# Editing a nanobody against a bacterial magnesium transporter

Target, a bacterial magnesium transporter: MPGLTARLDKLVYHYGGKCLPPGKPHAFVYFITLRNISDHTVTLLGRKWVIAQADGNRLVVEGDKIVGETPRLAPGEEFSYNSYHVTGIDAVAHGSFHGIDEQGRRVFTVLPPFAMQIPAGSPDPSCSYDNDGDEPGYSPS

Starting nanobody, numbered sequentially along its chain: QLQLVESGGGLVQAGGSMRLSCAASRNIILNVMGWHRQAPGKQRELVAKIFDDYTMYADSVKGRFTISRDNTKNTVYLQMNSLKVEDTAVYYCAAFSLATGQSYWGQGTQVTVSS

Here is the predicted structure of the unmutated complex.
Amino acid sequence: MPGLTARLDKLVYHYGGKCLPPGKPHAFVYFITLRNISDHTVTLLGRKWVIAQADGNRLVVEGDKIVGETPRLAPGEEFSYNSYHVTGIDAVAHGSFHGIDEQGRRVFTVLPPFAMQIPAGSPDPSCSYDNDGDEPGYSPS
Amino acid sequence: QLQLVESGGGLVQAGGSMRLSCAASRNIILNVMGWHRQAPGKQRELVAKIFDDYTMYADSVKGRFTISRDNTKNTVYLQMNSLKVEDTAVYYCAAFSLATGQSYWGQGTQVTVSS
Repeated sequence: MPGLTARLDKLVYHYGGKCLPPGKPHAFVYFITLRNISDHTVTLLGRKWVIAQADGNRLVVEGDKIVGETPRLAPGEEFSYNSYHVTGIDAVAHGSFHGIDEQGRRVFTVLPPFAMQIPAGSPDPSCSYDNDGDEPGYSPS
Repeated sequence: QLQLVESGGGLVQAGGSMRLSCAASRNIILNVMGWHRQAPGKQRELVAKIFDDYTMYADSVKGRFTISRDNTKNTVYLQMNSLKVEDTAVYYCAAFSLATGQSYWGQGTQVTVSS
């Protein structure tokens, strides 16, 4: 029986424009829930992300902890979090998560890949920040 | 929602230094944080912004001002050195949330640089 599942609950797009780093004006915020479906307590230890970009490049982010935490999940418990990817181009996200159960056995799960597609025709800027060279006349609303 | 409160402003002599703080009511990890300023009769202008490891400064303050953040305290700082009379303005803390797509502003703190 698989010991861990992951699901994408929500993917939110916001156009950040000049508020975000040059060349990466598009933000995707992803919301994830991990669930312990085993009969044992599972401690989540880390994640790996592979971001396959439309230009053929791949970005790999791998490390300990999930948003700075190592949640300890009893059978049936869940851990939900959100995080982000900023980009200039379309991409596909490949996420995986790993941990250890109370018997020292490794558990892992692979999130189904999801697309981060930049909508056609960017909406009006939602961020009030501009580059110094552009008139910063944008008023807060 | 997200509330921002600036502090640390006041009167300072030209050539002096001052540090502004911006306390946020929630964690700021998913936010582009920034400082803007508005002098009397002028439009509000971006001074500095920070997101993750990325920082950006207006040309007029490069080398003199430093933006930083402490995510454990949900606080952003603006260290202002070598202050000039032209730096006199109301300074506003701002946040753009990647989670909501909304911008949030503080009420501002006055910085007055006298010669």

All structures and binding effects were computed rather than measured, and may be mistaken.

## Round 1: F51P

The first edit, F51P, replaced a CDR2 phenylalanine that rested against target residues L20, P21, Y84 and V86. As a result, predicted affinity fell, and the starting design remained the reference. The variant could not be placed reliably on the target. Proline probably covered too little of this hydrophobic patch, and may also have distorted the backbone.

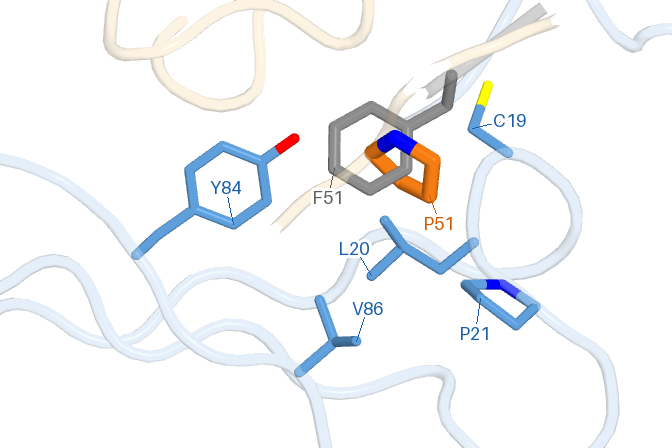
F51P, with the old side chain in gray, the new one in orange, and target residues including L20, P21, Y84 and V86 in blue. In every panel, a dashed line is a polar contact in that particular model; the text follows the consensus of the predictions, so the two can differ.

## Round 2: K49R

K49R altered a CDR2 lysine that hydrogen-bonded to the backbone of target K18. Carrying it, the binder was predicted to interact more strongly than the reference, and the edit was kept. R49 retained the bond and also reached target C19 and Y129, which may have outweighed the loss, in a shifted pose, of contacts from binder F51 to target P21 and binder F96 to target G16.

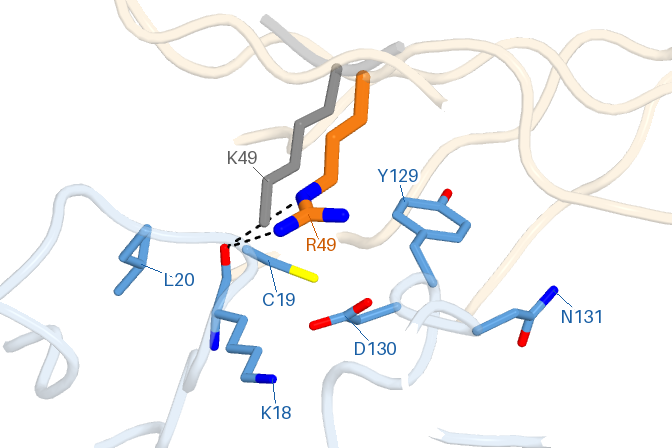
K49R beside target K18, C19 and Y129.

## Round 3: Y54M

Y54M exchanged a CDR2 tyrosine that lay against target L20, P21 and P22. The predicted effect was strongly unfavorable, and the edit was dropped. No dependable pose emerged. Aromatic rings stack well on prolines, so flexible methionine was plausibly a poor substitute despite being hydrophobic.

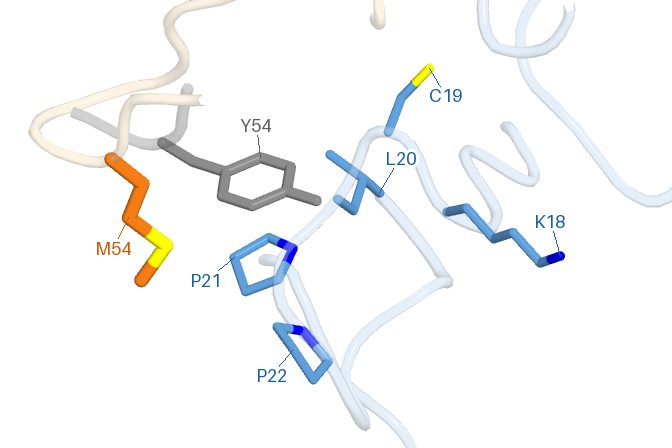
Y54M beside target L20, P21 and P22.

## Round 4: L30Y

L30Y enlarged a CDR1 leucine that touched target S83 and Y84. The edit cost predicted affinity and was discarded. The binding geometry became uncertain, leaving no new contacts to examine. Tyrosine may have been too bulky for the space beside this target strand.

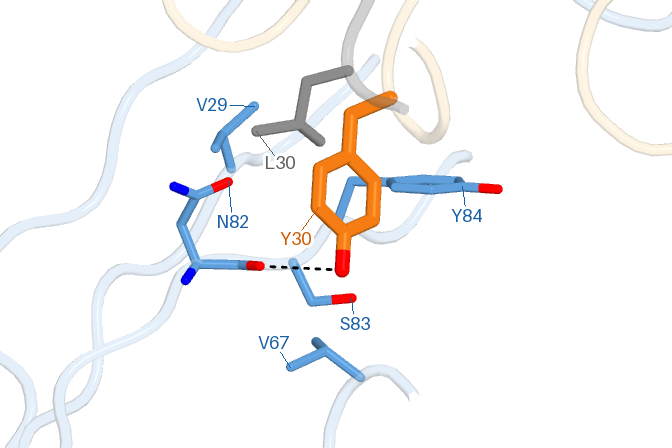
L30Y near target V29, S83 and Y84.

## Round 5: L98Q

L98Q changed a CDR3 leucine that contacted target A27 and made a backbone hydrogen bond to target H14. With glutamine, the modelled interaction was far weaker than that of the reference, so leucine stayed. The variant had no well-defined placement. A backbone bond does not require a particular side chain, so the likelier cause was a polar amide in a nonpolar site.

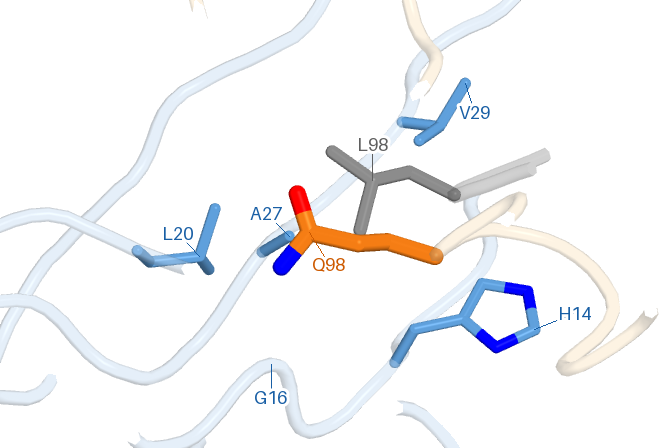
L98Q, with the variant laid onto the earlier design's pose, near target H14, L20 and A27.

## Round 6: I29R

I29R replaced a CDR1 isoleucine that only grazed target Y84. The edit was favorable for predicted binding and joined K49R in the reference. As the pose shifted, R29 met target V67 and hydrogen-bonded to target S83 and to both the backbone and side chain of target N82. Binder L30 also gained contact with that asparagine. Arginine's reach and hydrogen-bond donors apparently put an underused position to work.

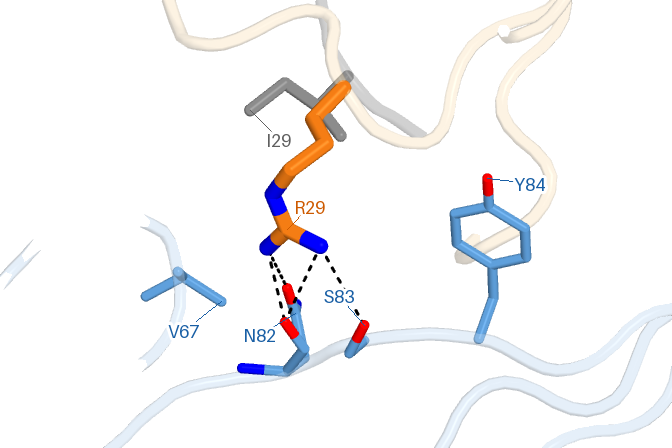
I29R beside target V67, N82, S83 and Y84.

## Round 7: A94W

A94W put tryptophan in place of a CDR3 alanine that touched target Y129. Computed affinity rose as a result, and the edit was carried forward. W94 lay against target C127 and S128, and the pose moved so that binder F51 regained target P21. Target Y129 lost its contacts with binder H36 and W105 and its backbone hydrogen bond with binder V32. The broad indole surface probably more than repaid those losses.

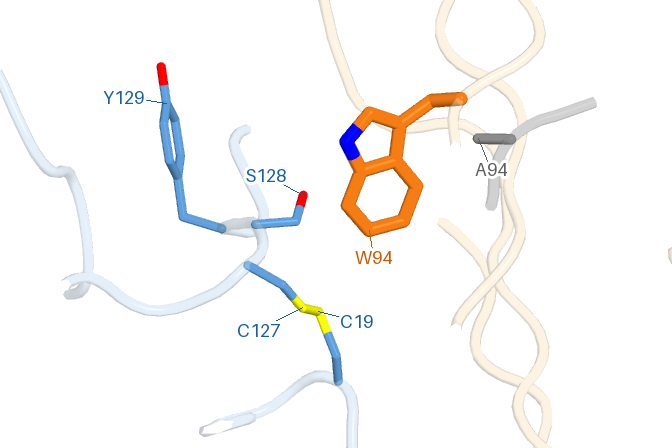
A94W among target C19, C127, S128 and Y129.

## Round 8: D52N

D52N neutralized a CDR2 aspartate in marginal contact with target Y84. The binder's predicted interaction roughly matched that of the reference, and the edit was not adopted. In an adjusted pose, N52 hydrogen-bonded to target Y84, and binder H36 returned to target Y129. These added contacts did not explain the unchanged result.

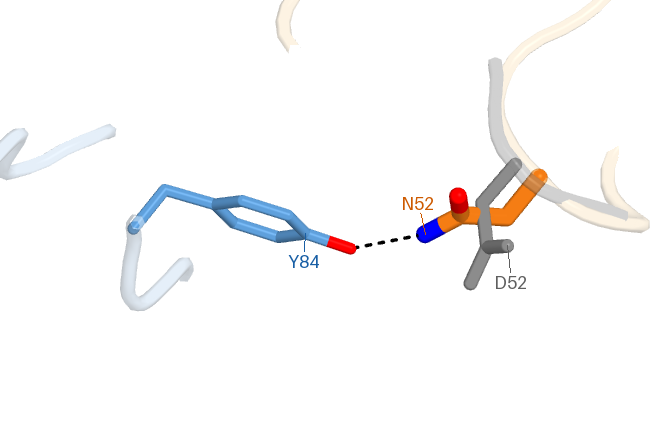
D52N next to target Y84.

## Round 9: R29I

R29I reverted the CDR1 arginine, which at this stage touched target V67 and hydrogen-bonded to target N82. The reversion was predicted to be unfavorable, so arginine was retained. I29 again only brushed target Y84, while the pose shifted to bring binder H36 and W94 against target Y129. Those gains evidently fell short of replacing the arginine's contacts, in agreement with round 6.

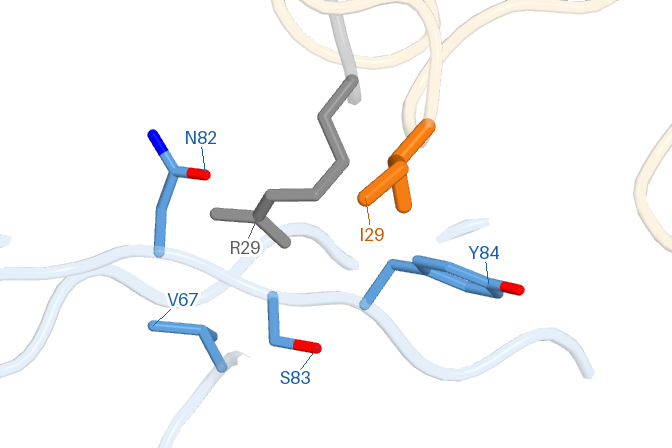
R29I near target V67, N82 and Y84.

## Round 10: W94N

W94N removed the CDR3 indole that leaned on target C127 and S128. Predicted affinity was lost in consequence, and tryptophan stayed. N94 made no lasting contact with the target. The pose changed, binder F51 left target P21, binder D52 bonded to target Y84, and a backbone bond to target H14 passed from binder G101 to L98. As in round 7, a large ring seemed to serve better here than a small side chain.

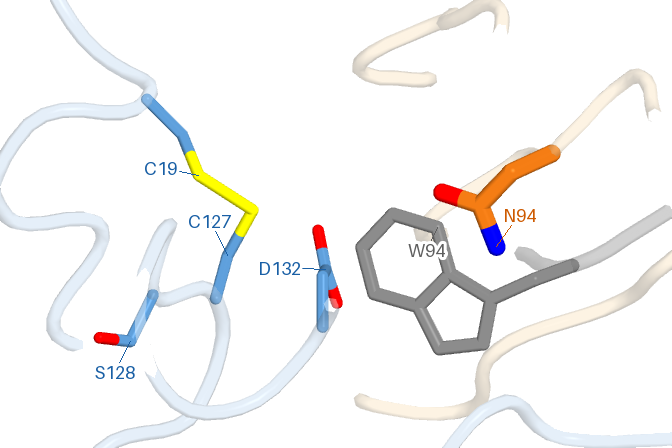
W94N near target C19, C127 and S128.

## Round 11: S103W

S103W enlarged a CDR3 serine that scarcely reached target C127. Carrying this edit, the binder formed a weaker modelled interaction than the reference, and the variant was set aside. W103 hydrogen-bonded to the backbone of target S126 and contacted target C127 and Y129. In the shifted pose, binder H36 gained target Y129, but binder W94 lost target C127. The two tryptophans may have competed for the same loop.

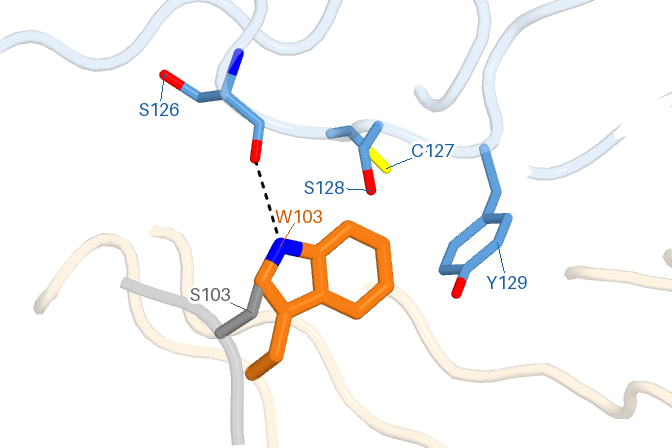
S103W along target S126, C127, S128 and Y129.

## Round 12: F51E

F51E introduced a charge where the CDR2 phenylalanine covered target L20, P21, Y84 and V86. The computed effect was unfavorable, and the edit was rejected. E51 kept target P21 and Y84, hydrogen-bonding to the latter, but gave up L20 and V86. The pose rearranged, with binder R49 gaining hydrogen bonds while binder V32, Y54 and G101 lost contacts. Together with F51P, this suggested that the patch needed a large hydrophobic side chain.

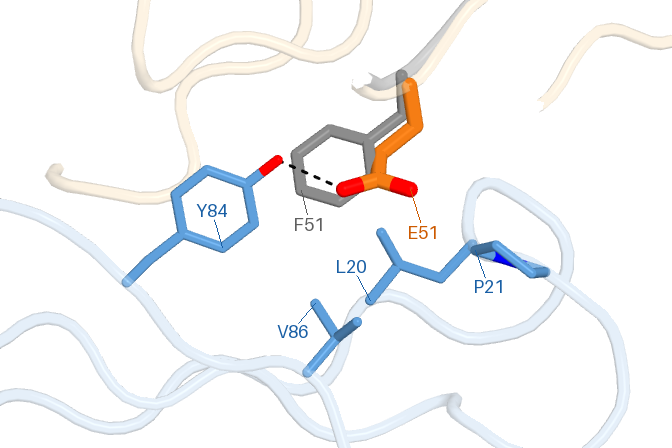
F51E, with the old binder laid onto the new pose, beside target L20, P21, Y84 and V86.

## Round 13: Y54F

Y54F removed the hydroxyl from the CDR2 ring lying on target L20, P21 and P22. Predicted affinity was neither clearly gained nor lost, and the reference kept tyrosine. F54 held the same contacts through a pose shift and added target C19. Set against Y54M, this implied that the ring mattered and the hydroxyl was dispensable.

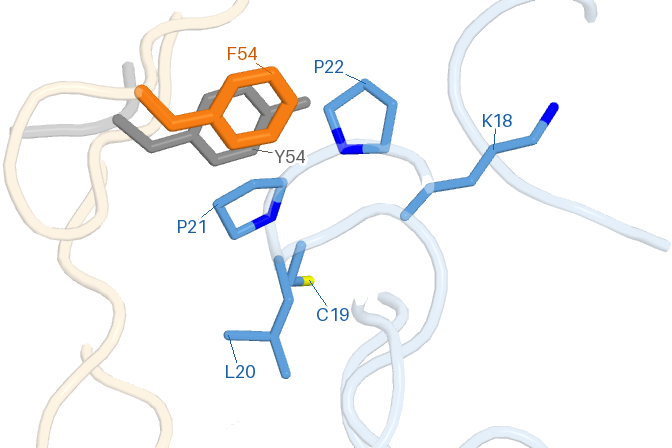
Y54F beside target C19, L20, P21 and P22.

## Round 14: R49K

R49K restored the original CDR2 lysine. The arginine still bonded to the backbone of target K18 and touched target C19, but no longer reached target Y129. With lysine, the predicted interaction was stronger than that of the reference, and the edit was accepted.

K49 kept the backbone bond and added a hydrogen bond to target Y129. In the new pose, binder L30, H36 and W94 gained target V29, Y129 and C19, respectively, while binder L30, Y54 and W94 lost target N82, L20 and C127. The contrast with round 2 probably reflected the setting created by I29R and A94W. Each time, the preferred residue was the one that engaged target Y129.

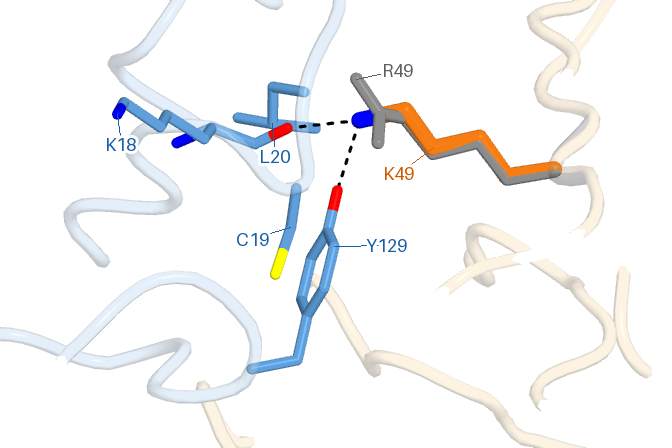
R49K, with the old binder laid onto the new pose, beside target K18, C19 and Y129.

## Round 15: T100F

T100F replaced a CDR3 threonine that only skimmed target H14. The edit had essentially no effect on predicted binding and was not kept. F100 made the same glancing contact, which suggested that this side chain pointed largely away from the target.

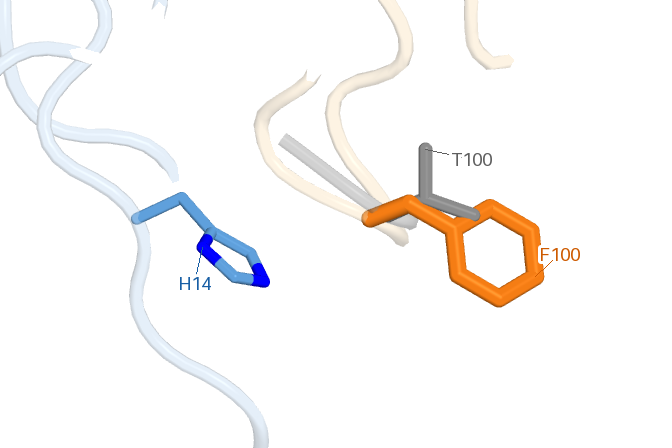
T100F near target H14.

## The final design

The best design was the reference from round 14, which differed from the start by I29R and A94W. It had a confidently modelled interface and was predicted to bind far better than the starting nanobody.

Final sequence: QLQLVESGGGLVQAGGSMRLSCAASRNIRLNVMGWHRQAPGKQRELVAKIFDDYTMYADSVKGRFTISRDNTKNTVYLQMNSLKVEDTAVYYCWAFSLATGQSYWGQGTQVTVSS

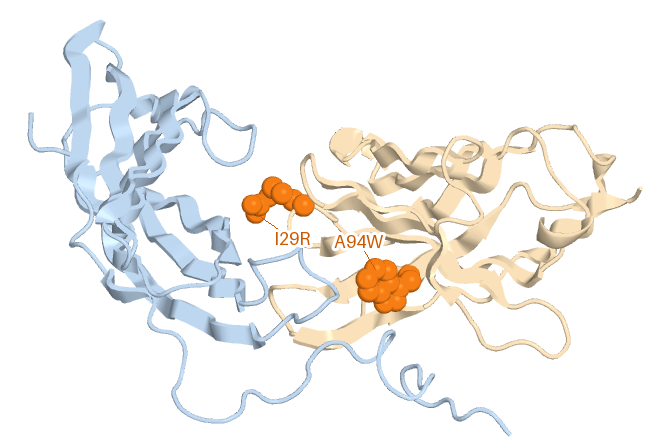
The whole final complex, with the target in pale blue, the binder in pale orange, and the side chains changed by I29R and A94W as orange spheres.

## What the predictions favored

The predictions favored a hydrophobic, largely aromatic core. Binder F51 covered target P21, Y84 and V86, and either tyrosine or phenylalanine at binder position 54 suited target P21 and P22. Leucine was preferred at binder position 30, against target V29, S83 and Y84, and at position 98, against target L20, A27 and Y84. Tryptophan was favored at position 94, where it finally lay on target C19 and Y129. Binder H36 and L46 also met target Y129, and binder F96 spanned target G16, C19, S126 and C127, although these positions were never edited.

Hydrogen bonds surrounded this core. They ran from binder R29 to target N82, from the backbone of binder A99 to target H14, and from a basic residue at binder position 49 to target K18 and Y129. Lysine was preferred there once R29 and W94 were present.

Edits at the binder's marginal positions 52 and 100 brought no predicted benefit. The predictions argued against proline or glutamate at 51, methionine in place of the ring at 54, polar amides at 94 or 98, tyrosine at 30, and a second tryptophan at 103 alongside W94.